Student: The target is a bacterial acylphosphatase: MSPDKVAAHIIISGVVQGVGFRYFVYRKAGEYNLKGYVRNLYNEDVEIEVEGDKGMILDFIKDLKIGPRSAHVTGVNIEWKEFENSYPDFQIKF

The starting design is a 93-residue minibinder: SELDEFKKLVKELGMNEKKMKKLMKKVAKEHPETKAIAKDALKDYKGEAKYEKDEAKKREIMAVLLYHAFKQMEKEKGVPFQELVNLMKEVAQ

Co-folded model of the target and the binder:
Amino acid sequence: MSPDKVAAHIIISGVVQGVGFRYFVYRKAGEYNLKGYVRNLYNEDVEIEVEGDKGMILDFIKDLKIGPRSAHVTGVNIEWKEFENSYPDFQIKF
Amino acid sequence: SELDEFKKLVKELGMNEKKMKKLMKKVAKEHPETKAIAKDALKDYKGEAKYEKDEAKKREIMAVLLYHAFKQMEKEKGVPFQELVNLMKEVAQ
Repeated sequence: MSPDKVAAHIIISGVVQGVGFRYFVYRKAGEYNLKGYVRNLYNEDVEIEVEGDKGMILDFIKDLKIGPRSAHVTGVNIEWKEFENSYPDFQIKF
Repeated sequence: SELDEFKKLVKELGMNEKKMKKLMKKVAKEHPETKAIAKDALKDYKGEAKYEKDEAKKREIMAVLLYHAFKQMEKEKGVPFQELVNLMKEVAQ
């Protein structure tokens, strides 16, 4: 396992609100031991911040591109950031 | 963990969608500043529950969503987490 810790700010576009996406993201973040948050944006995108092992974040992003059964992901924008240990857990924001 | 204890409580209370709706209405009535959070959390639960047939799994999803909603209401609106838990217990009776 790589000791490299990073952070990412991720914007997901598509049919991604009202389809169980935030809970899906929460579950996947737990599987990869990632901290951060997920929330819906007014423009109908989903915003995610994550921190953790870079390899795990890359695998997490692969799962986000698929999404849950009802979602249709059309875009993923990733801004890589330095790890700052900003989050004690992974939160769903409403 | 605090979440694990909250999940156990939600199970013990026999929480379901009807009780969650009643809870969110009561919370929004007593604390109008929480209305948007309460509405959004209930909407997420309904979306998740739509495709899930396992009642125990639906309850776990509900517990996670309620936990995060309550923590957010406390952090952003100043409504104590324990007060929200007490309202949940009241509704579940």

How does it sit on the target?

Tutor: Every structure and outcome here is a computed prediction, with no lab measurement behind it. The binder uses helices 3 and 4. Its I37, D40, A41, D44, L65, A69 and Q72 surround the target's last residue, F94, while D40 and D44 also form salt bridges with target R22. Binder E48, I61 and V64 lie against target Y23, and binder H68 reaches from target Y26 to a neighbouring strand.

Student: Would Y51W hurt how this binder sticks to the target?

Tutor: No, likely no real effect is the prediction. In a binder loop, Y51 only grazes target S70. Tryptophan rests against that serine and hydrogen-bonds to it, but the added contact brings no clear benefit, so the starting design remains the incumbent.

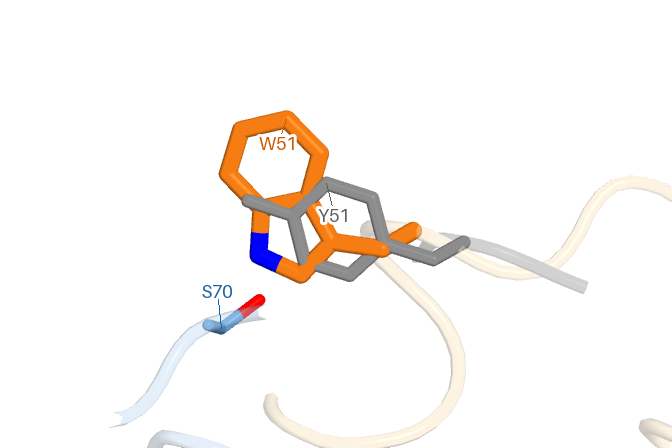
Y51W beside target S70, with the old side chain gray, the new one orange and the target blue. Only one of the repeated predictions is pictured each time, with dashes for its possible hydrogen bonds; a bond that most other predictions lack is treated as absent in the text.

Student: Would the D40L mutant bind better or worse than the incumbent?

Tutor: Worse, by prediction. Leucine at this helix 3 position still touches target F94, but it has no charge to pair with target R22. The lost salt bridge is the likely cost.

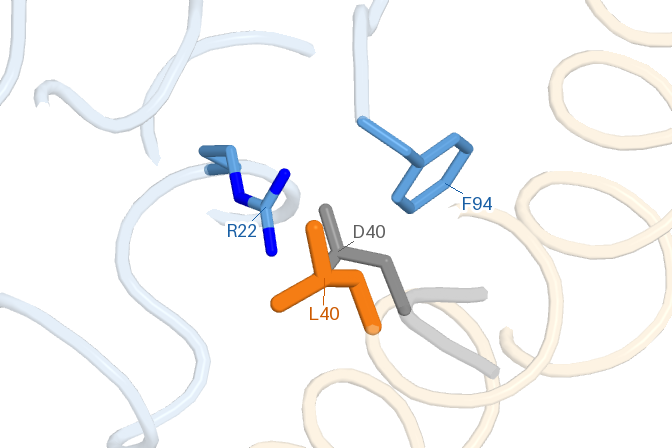
D40L with target R22 and F94.

Student: Does I37W make the association less stable?

Tutor: No, modelled stability is about the same. Like isoleucine, tryptophan on helix 3 leans on target F94, and it adds a hydrogen bond to that residue's backbone. Binder D44 loses its contact with F94, which may offset the gain. The incumbent keeps I37.

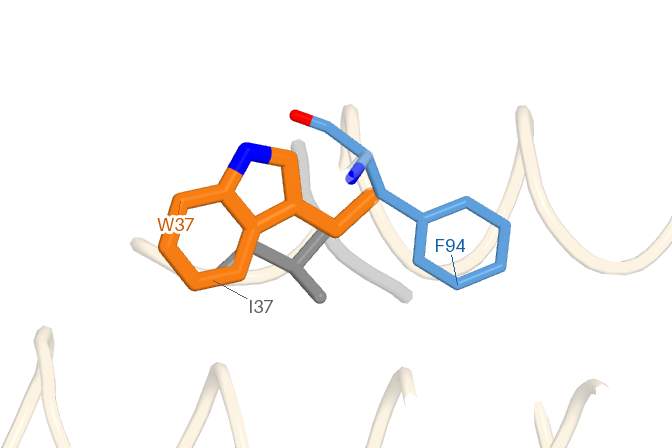
I37W with target F94.

Student: Is the D40M mutant predicted to be the better binder?

Tutor: No, it is predicted worse. Methionine preserves the contact with target F94 and gives up the salt bridge to target R22. A flexible nonpolar chain apparently cannot replace that charge pair either.

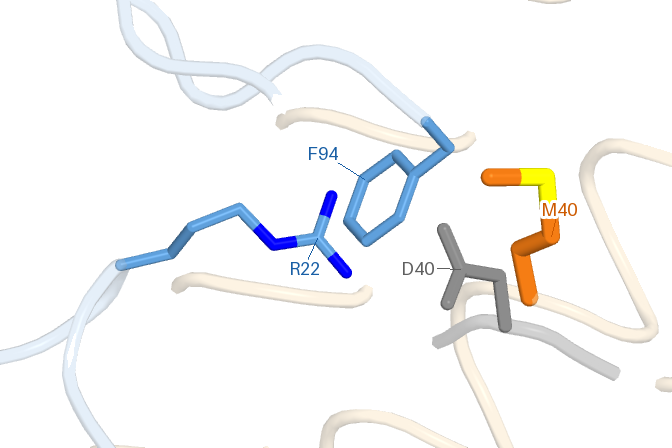
D40M with target R22 and F94.

Student: Would A69D hurt the binder's hold?

Tutor: Yes, it's predicted to hurt badly. A69 on helix 4 sits against target F94. The mutant cannot be placed on the target with confidence, so its contacts are unknown. Plausibly, a spot that suits a methyl group beside an aromatic ring cannot take a larger, charged group that needs water.

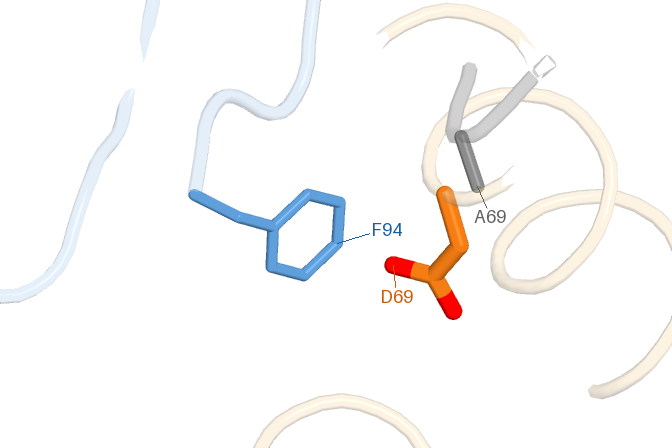
A69D with target F94.

Student: Would L65Q bind better or worse than the incumbent?

Tutor: It is expected to bind worse. Both side chains reach target F94 from helix 4, but glutamine's polar amide is probably a poorer neighbour for the ring. Binder I37 also loses touch with F94, and new packing between binder D44 and target R22 does not appear to compensate.

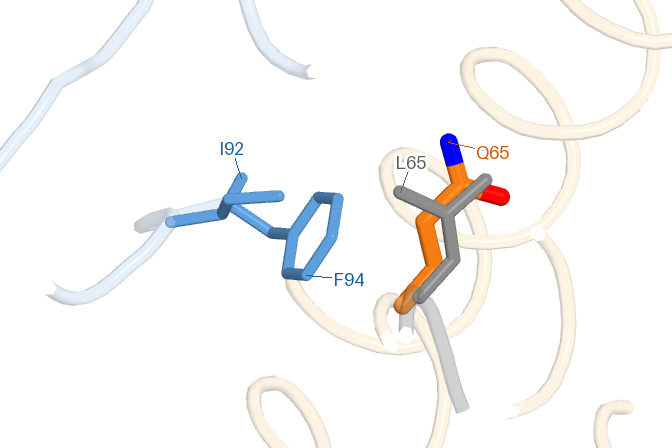
L65Q with target I92 and F94.

Student: Does V64L make the association less stable?

Tutor: Yes, far less stable in the prediction. Valine and leucine both meet target Y23 and Y26 from helix 4. Elsewhere, binder D44 gains packing against target R22, and binder H68 loses its hydrogen bond to the backbone of target F90. The longer side chain may disturb a close fit, though the contacts alone don't explain so large a drop.

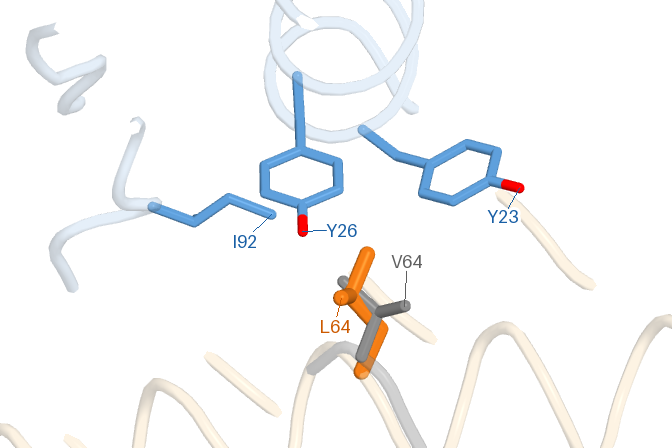
V64L with target Y23, Y26 and I92.

Student: Is H68T predicted to be the better binder?

Tutor: No, predicted worse. From helix 4, histidine touches target Y26, Q91 and I92 and hydrogen-bonds to the backbone of target F90. Threonine keeps I92 and picks up target F94, but it seems too short to span the target's helix and strand.

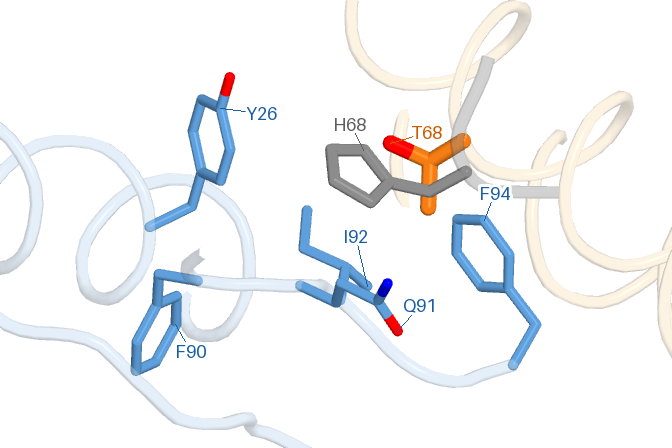
H68T with target Y26, F90, Q91, I92 and F94.

Student: Would D44L hurt how the binder sticks?

Tutor: No, it is predicted to help, actually. This helix 3 position trades its salt bridge with target R22 for packing against the same arginine, and still touches target F94. Leucine may suit the nonpolar surface formed by arginine's carbon chain and the ring. The gain comes despite binder E48 losing contact with target G20 and binder H68 losing its bond to target F90. The D44L mutant becomes the incumbent.

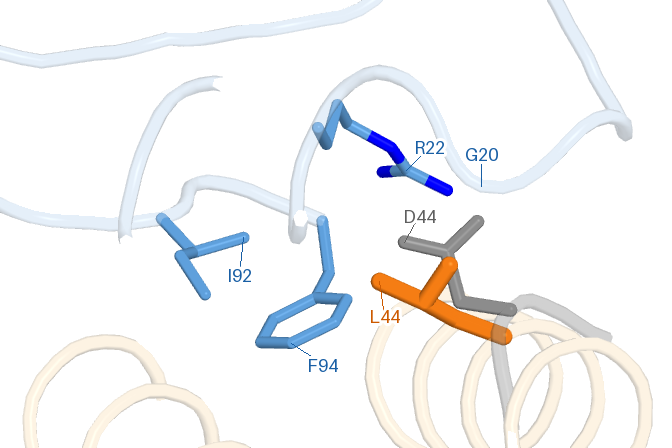
D44L with target G20, R22, I92 and F94.

Student: With L44 in place, would D40W bind better or worse than the incumbent?

Tutor: Far worse, as modelled. Tryptophan touches target F94, as aspartate does, but the salt bridge to target R22 is gone. With L44 present, that leaves the arginine without either acidic partner, which may compound any trouble from the ring's bulk.

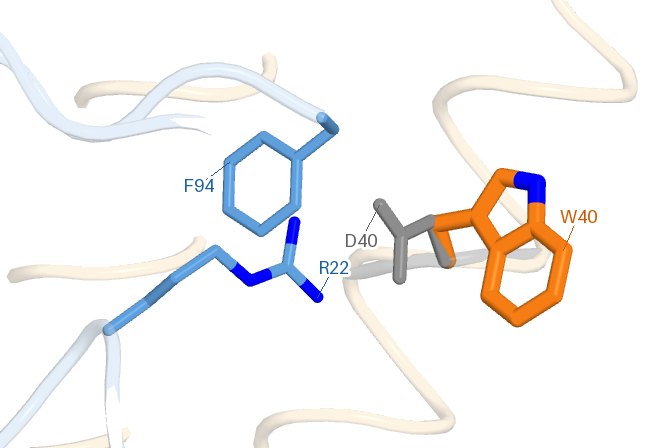
D40W with target R22 and F94.

Student: Does D40E make the association less stable?

Tutor: Yes, it is computed to be less stable. Glutamate retains both the salt bridge to target R22 and the contact with target F94, so the contacts offer no explanation. Perhaps the extra carbon makes the same pairing more strained.

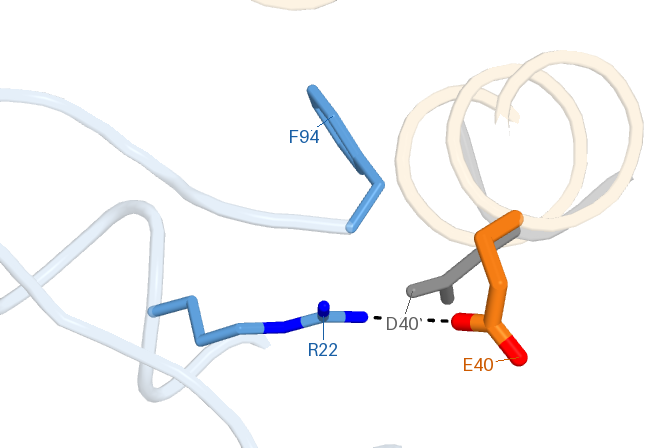
D40E with target R22 and F94.

Student: Is the Q72F mutant predicted to bind better?

Tutor: No, predicted worse. Q72 on helix 4 touches target F94 and hydrogen-bonds to its backbone. Phenylalanine lies against target K93 and F94 but cannot make that bond, and binder L65 loses its F94 contact too. Either loss could contribute.

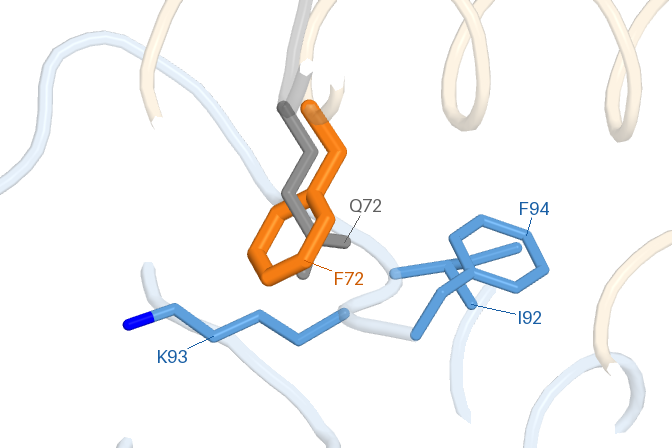
Q72F with target I92, K93 and F94.

Student: Would L65G hurt the binder's grip?

Tutor: Yes, it's predicted to hurt. Leucine rests against target F94, whereas glycine hardly reaches it and may also loosen helix 4. Binder E48 regains target G20 and binder H68 regains its bond to target F90, without rescuing the mutant. Together with L65Q, this suggests a need for nonpolar bulk here.

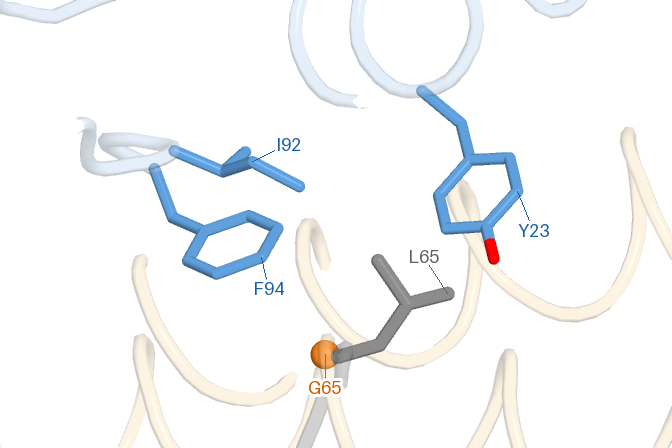
L65G with target Y23, I92 and F94.

Student: Would I61Y bind better or worse than the incumbent?

Tutor: Much worse, by prediction. Both residues contact target Y23 from helix 4, so the cause isn't evident from the contacts. The long, rigid tyrosine may fit poorly where the compact isoleucine sits.

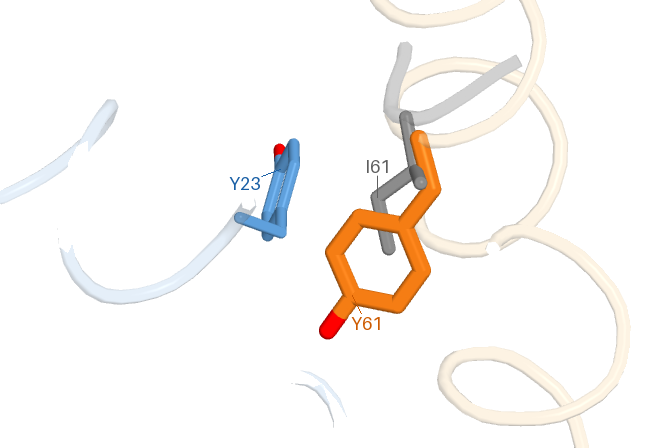
I61Y with target Y23.

Student: Does D40S make the association less stable?

Tutor: Yes, it is expected to be less stable. Serine still touches target F94 and replaces the salt bridge to target R22 with a hydrogen bond. A neutral hydroxyl probably holds the arginine less well than a carboxylate does.

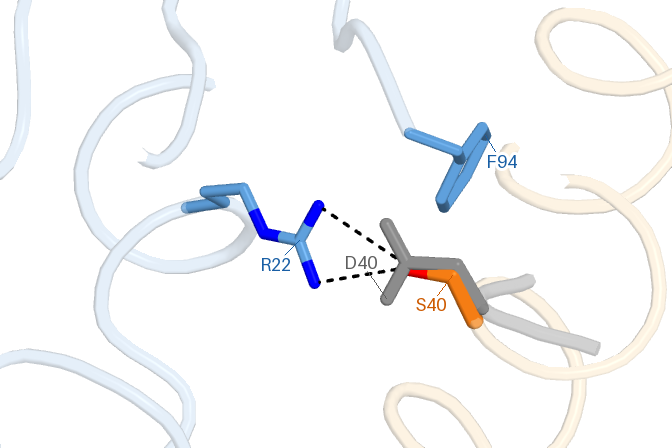
D40S with target R22 and F94.

Student: Is Q72R predicted to be the better binder?

Tutor: No, predicted far worse. Arginine gives up glutamine's packing and backbone hydrogen bond with target F94 and lies against target K93, bringing positive charges together. Binder I37 also loses contact with F94. Repulsion on top of those losses could account for the size of the drop.

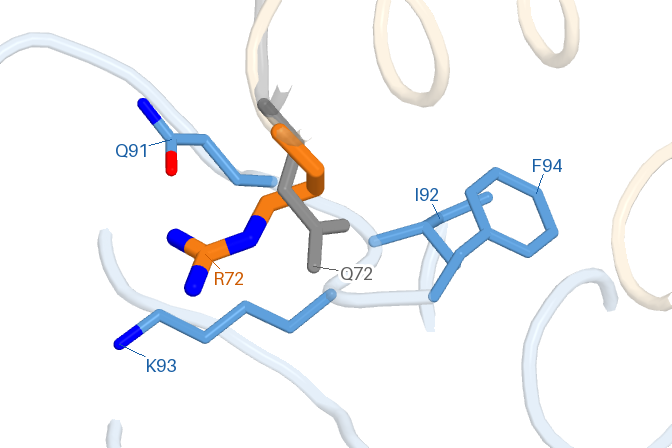
Q72R with target Q91, I92, K93 and F94.

Student: Would E48A hurt how the binder sticks?

Tutor: No, the prediction is that it helps. In the incumbent, E48 on helix 3 touches target Y23 but has no salt bridge to the target. Alanine keeps that contact, and binder L44 now reaches target G20. Removing a long, charged side chain may let the helix settle closer. E48A is carried forward.

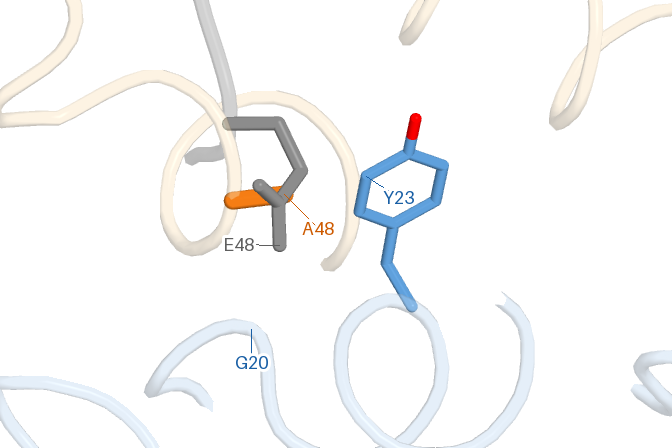
E48A with target G20 and Y23.

Student: Which design ranks best overall?

Tutor: The D44L+E48A mutant: SELDEFKKLVKELGMNEKKMKKLMKKVAKEHPETKAIAKDALKLYKGAAKYEKDEAKKREIMAVLLYHAFKQMEKEKGVPFQELVNLMKEVAQ

It is predicted to bind far better than the starting design, and its interface is modelled with confidence.

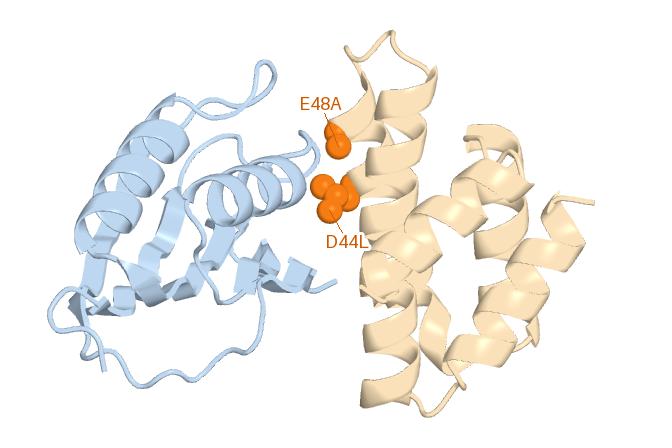
The whole final complex, with the target pale blue, the binder pale orange and binder L44 and A48 as orange spheres.

Student: What does this target want from a binder?

Tutor: The predictions favor a largely nonpolar pocket for target F94, lined by binder I37, A41, L44, L65 and A69. Against target Y23 they favor the compact binder residues A48, I61 and V64, with V64 also meeting target Y26.

They also favor specific polar partners: binder D40 for target R22, binder H68 for target Y26 and the F90 to I92 strand, and binder Q72 for the backbone of target F94. Salt bridges need judging individually, since aspartate beats every replacement tried at binder position 40, even glutamate, while leucine beats it at 44.

Extra hydrogen bonds from tryptophan at binder positions 37 or 51 bring no clear predicted gain. The predictions argue against larger side chains at 61 and 64, a polar or missing side chain at 65, a short one at 68, an acid at 69, and an aromatic ring or, especially, a positive charge at 72 beside target K93.